Q: The target is an endonuclease from candidate-phyla bacteria, or possibly one domain of it: MYYVYILRSGSNNKYYIGYTSDLNQRIKSHNSGRNKSTKVGIPWKVVHNEQFEDKKSAWLREKQIKDYKGGEAFKKLINGGVA

The starting nanobody, numbered sequentially like the target, is: QVQLQESGGGLVQAGGSLRLSCAASGNISSFINMGWYRQAPGKERELVASINITGVTAYADSVKGRFTISRDNAKNTVYLQMNSLKPEDTAVYYCAASTTTVIYRGGRPYVEYQYWGQGTQVTVSS

This is the structural model for those sequences.
Amino acid sequence: MYYVYILRSGSNNKYYIGYTSDLNQRIKSHNSGRNKSTKVGIPWKVVHNEQFEDKKSAWLREKQIKDYKGGEAFKKLINGGVA
Amino acid sequence: QVQLQESGGGLVQAGGSLRLSCAASGNISSFINMGWYRQAPGKERELVASINITGVTAYADSVKGRFTISRDNAKNTVYLQMNSLKPEDTAVYYCAASTTTVIYRGGRPYVEYQYWGQGTQVTVSS
Repeated sequence: MYYVYILRSGSNNKYYIGYTSDLNQRIKSHNSGRNKSTKVGIPWKVVHNEQFEDKKSAWLREKQIKDYKGGEAFKKLINGGVA
Repeated sequence: QVQLQESGGGLVQAGGSLRLSCAASGNISSFINMGWYRQAPGKERELVASINITGVTAYADSVKGRFTISRDNAKNTVYLQMNSLKPEDTAVYYCAASTTTVIYRGGRPYVEYQYWGQGTQVTVSS
């Protein structure tokens, strides 16, 4: 199983989009301070996640969500909608 | 193994109130979606109320203004405050939870709850 996820920072309210095969381990990694791009925003909380059967579908979906550029489609996702 | 346990059901007179609780146990970091379903005899299971991790709620039309869903994310617990109860609210109430917002299969999105409680009986007498 593969997951596309959106995190929200508790410290700066920014969002992070990623994909993984192990969501729990990846969230722990972001919150451990090992990742330079997310270190400043610790602590991170998952606010949205999507499950996929295959890696390619998850990778394409992550790219699509990043391409929303925080616009209306993205806002729908983080408010519990589908976009 | 994640398990959901409902409590707070029982017998109550019409116009009365009950508060349902659902506690999760097991090794889980947090649920994205939690909710309450109910099933009356001879009827299909129906959504009563849902709440996501950011606090956005939805209610069935039949319970709006009478029922309130809330959650405690630190405890992985969801609550249903049921006021102004009517005989038609009589049902088995099920707690449901998911760690995913949506599941894609064959390119199509599905909303599914992964975890279900055993149910608690609510009976409202006239």

Where do they meet?

A: Mainly along the target's strand from K45 to F52. Nanobody CDR3 residues T99 to Y104 run beside it, forming backbone hydrogen bonds with N49 and Q51. I32 in CDR1 touches target V46, while I53 and T54 in CDR2 meet target V47. All structures and binding effects here, however plausible, are computed rather than measured.

Q: Can I order the nanobody substitutions I32T+I53V+Y104D without worrying about losing binding?

A: No, predicted binding drops sharply, with no reliable pose. I32 and I53 cover target V46 and V47, and Y104 rests against target E50 and F52. Smaller side chains may loosen that packing, and aspartate could repel E50.

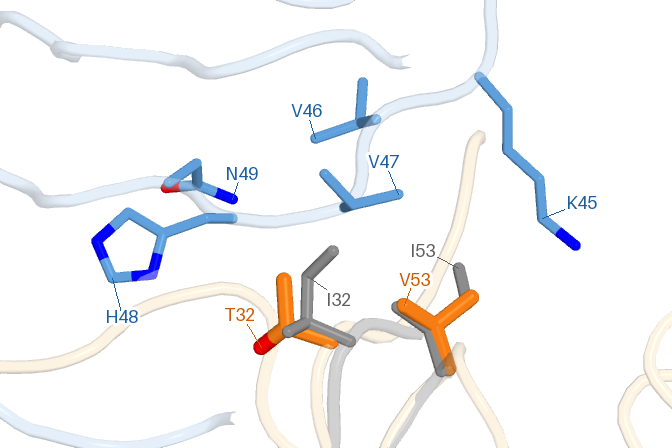
I53V and I32T near target K45 to N49, overlaid on the earlier pose, with old side chains gray, new ones orange and target residues blue. Dashes in these pictures mark polar contacts in a single prediction; the description keeps to bonds found in a majority of the models.

Q: Is G106P+G107S favourable or unfavourable for binding?

A: Strongly unfavourable, the prediction says, and the pose is uncertain. Contacts don't explain it, since G106 only grazes target E53 and G107 has no steady partner. CDR3 may need glycine's flexibility here.

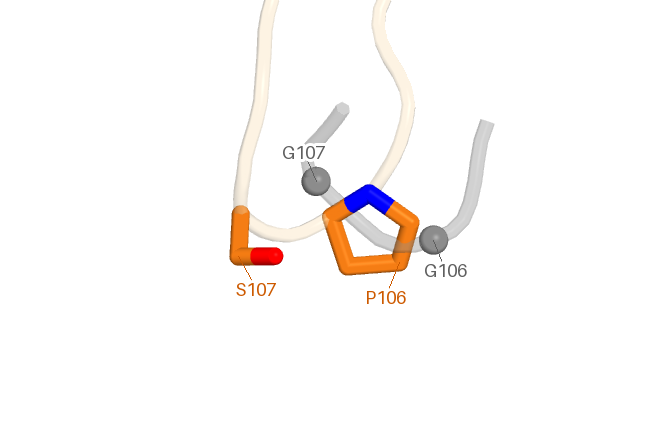
G106P and G107S, with no target residue close enough to draw.

Q: How does I53Y+V102S bind compared with the working design, still the starting sequence?

A: More weakly, by prediction, with no clear placement. Tyrosine may fit poorly where I53 meets target K45 and V47, while serine offers less surface than V102 against target E50.

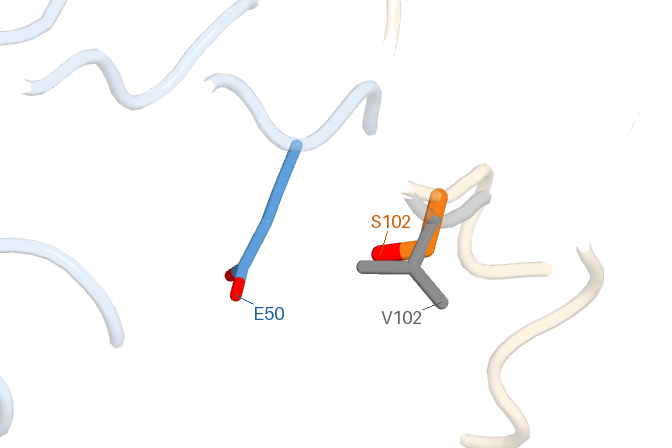
V102S beside target E50.

Q: Can I order T100N+I103T+R105H without losing binding?

A: No, binding likely drops, and the new contacts are unresolved. T100 nestles against target Y3, N49 and Q51, I103 also touches Q51, and R105 only brushes target E53. More polar residues at 100 and 103 may pack less well.

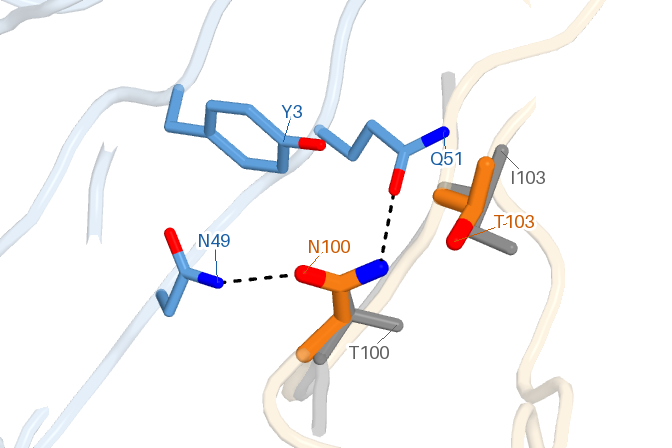
T100N and I103T near target Y3, N49 and Q51.

Q: Is T99K+I103N favourable or unfavourable?

A: Very unfavourable in the model, which settles on no pose. T99 bonds to target N49 through its backbone, an arrangement a long lysine might disturb. Asparagine also removes the hydrophobic side chain lying on target Q51.

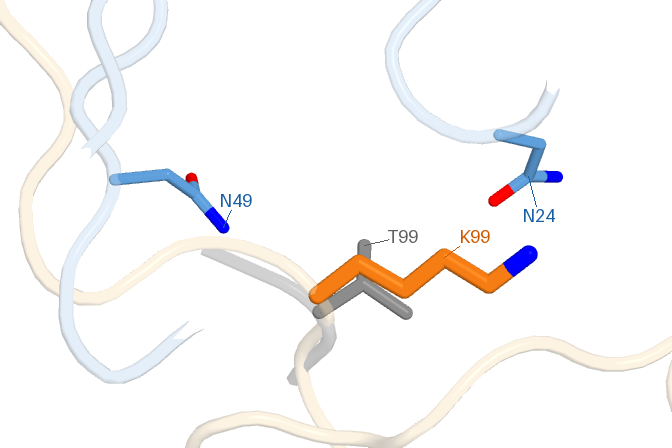
T99K near target N24 and N49.

Q: Describe how I53V+V102L+R105P binds relative to the working design.

A: Much more weakly, it is predicted, without a dependable pose. Valine shortens the side chain meeting target V47. Leucine favours strands less than V102, whose backbone pairs with target Q51, and proline could bend the loop nearby.

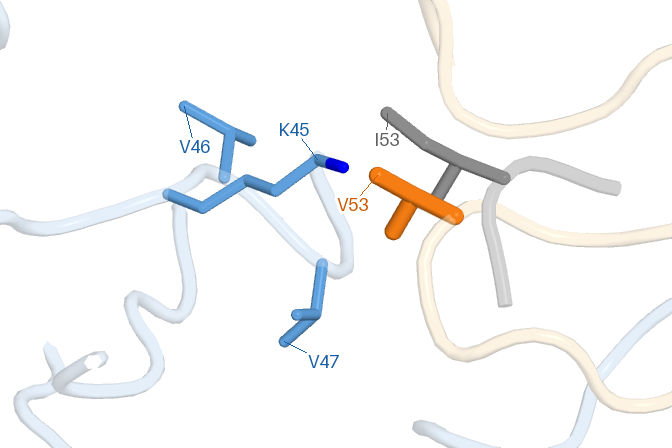
I53V near target K45, V46 and V47.

Q: Can I order Y104L+R105E+Q114N and keep binding?

A: No, expect a large drop; the fit is undetermined. R105 and Q114 scarcely reach the target, so suspicion falls on losing the ring against target E50 and F52. Glutamate might also repel target E53.

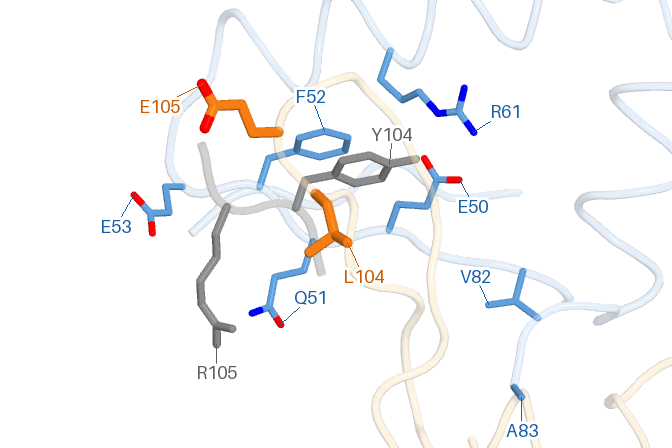
Y104L and R105E near target E50 to E53 and R61.

Q: State whether S29R+I53F+V102A is favourable.

A: It is predicted to be highly unfavourable, with no trustworthy pose. S29 only skims target N24. Phenylalanine adds bulk by target K45 and V47, and alanine removes strand-favouring branching beside target E50. Either could contribute.

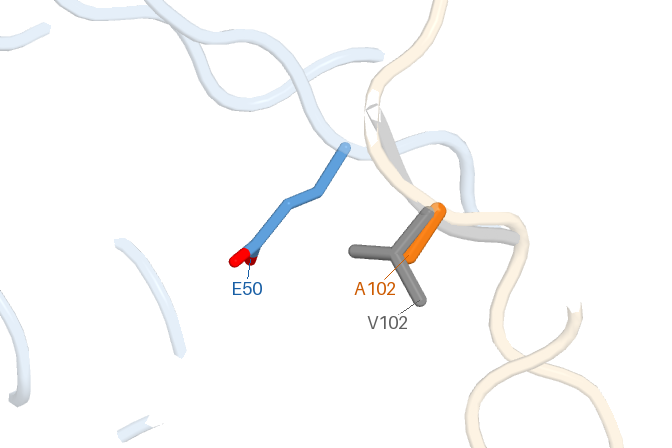
V102A beside target E50.

Q: How does T100D+Y104D compare with the working design?

A: Modelled binding is far weaker, and its geometry unclear. T100 packs against target Y3, N49 and Q51, and Y104 against E50 and F52. Aspartates are costly to shield from water and would bring negative charge to an acidic stretch.

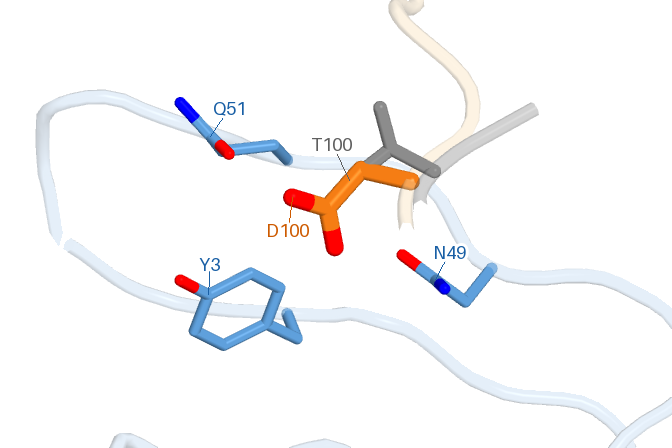
T100D near target Y3, N49 and Q51, overlaid on the earlier pose.

Q: Can I order I32V+T101Q+Y104V without risking binding?

A: No, predicted binding falls, leaving the pose in doubt. T101 touches target H48 and hydrogen-bonds to the backbone of target N49, which the longer glutamine may not manage. Both valines offer less surface, against target V46 and F52 respectively.

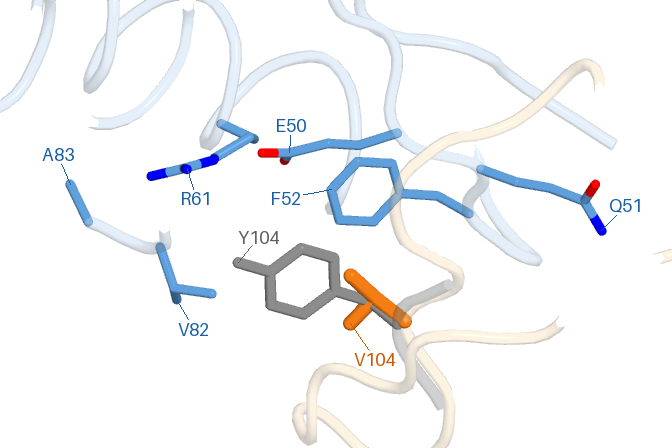
Y104V near target E50, Q51 and F52.

Q: Is I32P+Y104N+R105D favourable or unfavourable?

A: Markedly unfavourable, as computed, with no convincing placement. Proline may distort CDR1 at target V46, asparagine lacks a ring to lay against target F52, and aspartate introduces like charge near target E53.

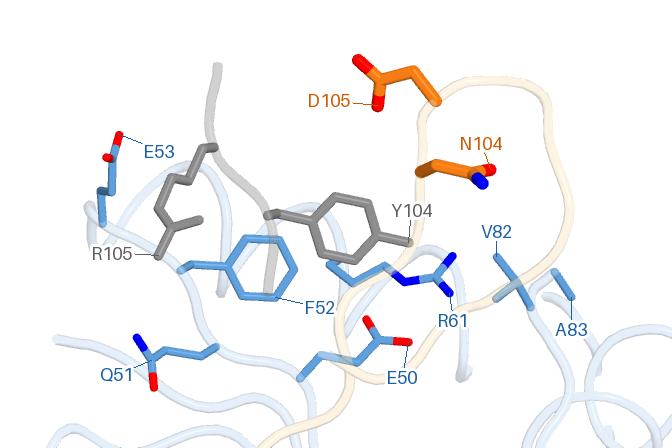
Y104N and R105D near target E50 to E53, overlaid on the earlier pose.

Q: Describe how I103L+Y104V binds against the working design.

A: The prediction is weaker binding, in an uncertain orientation. Both remain hydrophobic, so shape may matter: leucine moves the branch point over target Q51, and valine probably cannot span target E50 and F52 as tyrosine does.

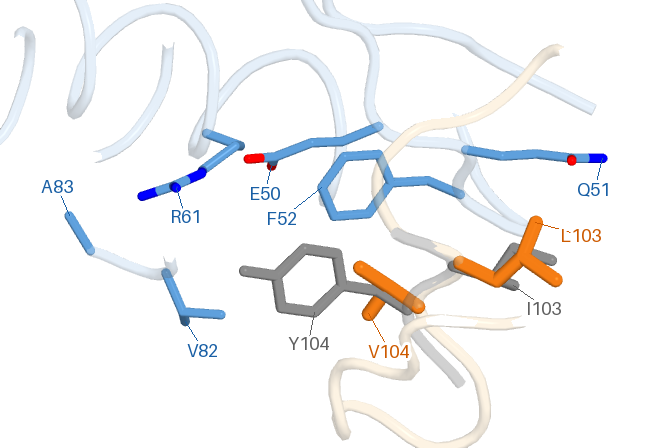
Y104V and I103L near target E50, Q51 and F52.

Q: Can I order S30R+T101S+I103V without losing binding?

A: Yes, predicted binding improves, and this becomes the working design. S30 has no steady contact, whereas R30 leans on target K45 despite their shared positive charge. S101 keeps threonine's contacts and adds a hydrogen bond to target H48, while V103 still touches target Q51. Packing of I53 on target K45 and V102 on target E50 disappears. The new contacts may outweigh those losses, but no single substitution can be credited.

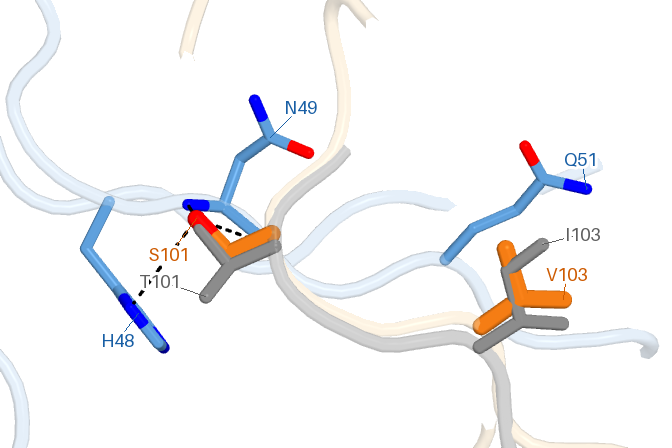
T101S and I103V near target H48, N49 and Q51.

Q: State whether adding I32M+V111I is favourable or unfavourable.

A: Favourable, by prediction, so both carry forward. M32 covers target V46 as isoleucine does, and position 111 has no steady contact either way. R30 gains a hydrogen bond to the V46 backbone, while T100 leaves target N49 and S101 loses its bond to target H48. Flexible methionine may let CDR1 settle better, though an indirect contribution from I111 remains possible.

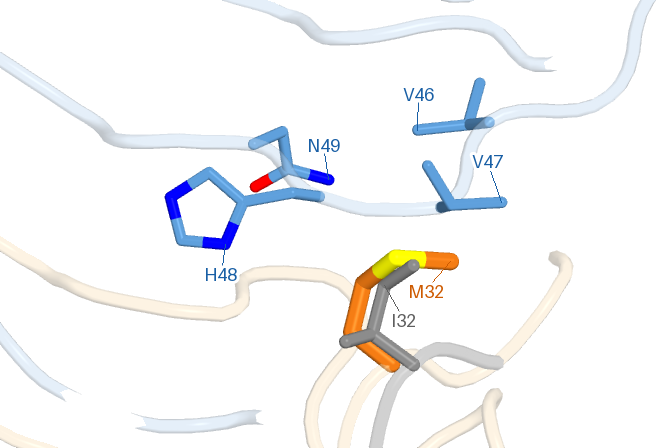
I32M near target V46 to N49.

Q: How does T54S+V103I+Y104L bind compared with that working design?

A: Far more weakly in the model, with no firm pose. T54 now just grazes target I78 and N79, and isoleucine restores the original residue over target Q51. Losing tyrosine's packing against target E50 and F52 seems the likeliest cause.

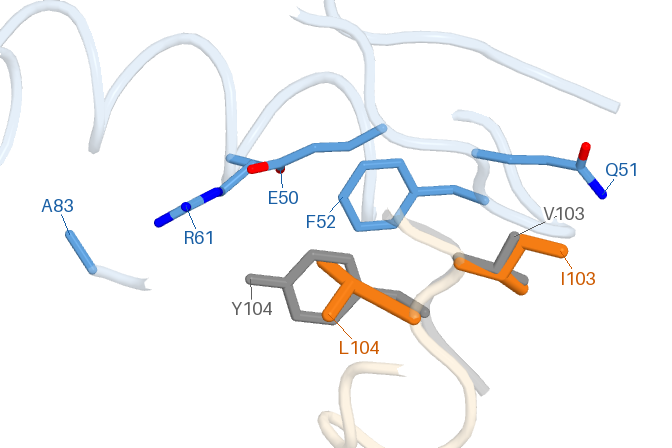
Y104L and V103I near target E50, Q51 and F52.

Q: Can I order I53P+Y104G without losing binding?

A: No, a steep drop is predicted, and the contacts cannot be placed. Proline may reshape CDR2 at target V47. Glycine removes the side chain against target F52 and could loosen the backbone paired with target Q51.

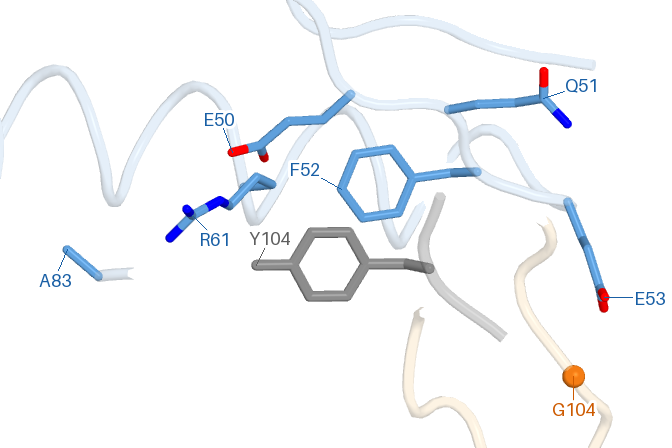
Y104G near target E50 to E53, overlaid on the earlier pose.

Q: Is R30K+V103I+P109A favourable or unfavourable?

A: Neither; the prediction looks neutral, so the working design stays. K30 loses arginine's contacts with target K45 and V46, I103 still meets target Q51, and A109 only brushes target V82, which proline packs against. M32 now reaches target N49 and T54 touches target V47, perhaps compensating.

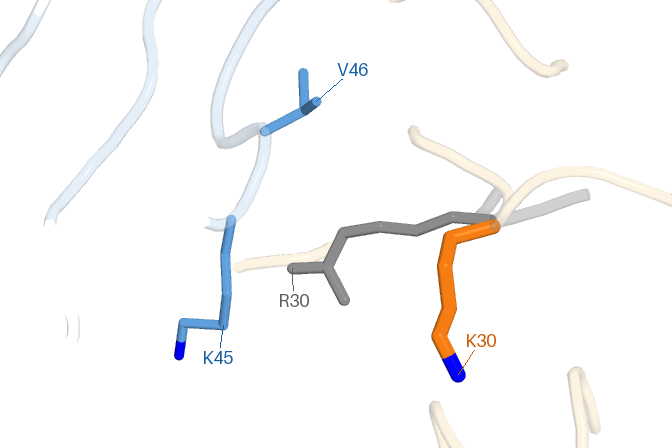
R30K near target K45 and V46.

Q: Which design is best overall?

A: The one carrying S30R+I32M+T101S+I103V+V111I. Its predicted binding is far better than the start's, with moderate confidence in the interface. Its sequence is: QVQLQESGGGLVQAGGSLRLSCAASGNISRFMNMGWYRQAPGKERELVASINITGVTAYADSVKGRFTISRDNAKNTVYLQMNSLKPEDTAVYYCAASTTSVVYRGGRPYIEYQYWGQGTQVTVSS

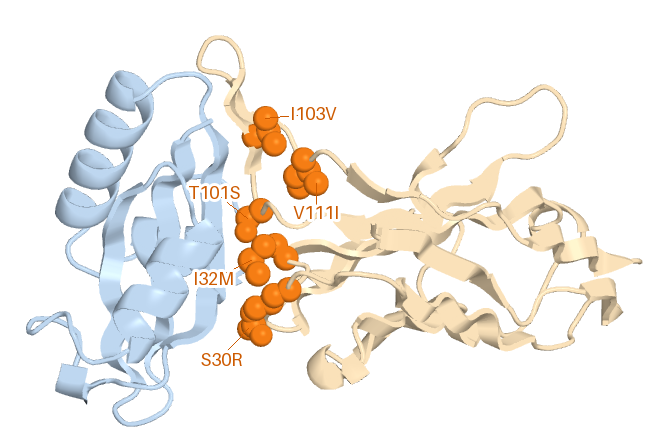
The final complex, with the target pale blue, the nanobody pale orange and side chains differing from the start as orange spheres.

Q: What does this target want from a binder?

A: The predictions favour a CDR3 paired backbone to backbone with target N49 and Q51. They suggest a small hydroxyl-bearing residue at nanobody position 101, valine at 102, valine or isoleucine at 103, and tyrosine at 104 against target E50 and F52. Alongside, they favour a sizeable hydrophobic residue, such as methionine, at 32 over target V46, and isoleucine at 53 over target V47. Arginine at 30 fits but appears dispensable.

Every variant replacing I53, V102 or Y104 has weaker predicted binding, as do those altering T99, T100 or the glycines at 106 and 107. The predictions also discourage acidic residues near target E50 and E53, and new prolines in the binding loops. Since substitutions always come in groups, each preference remains an inference.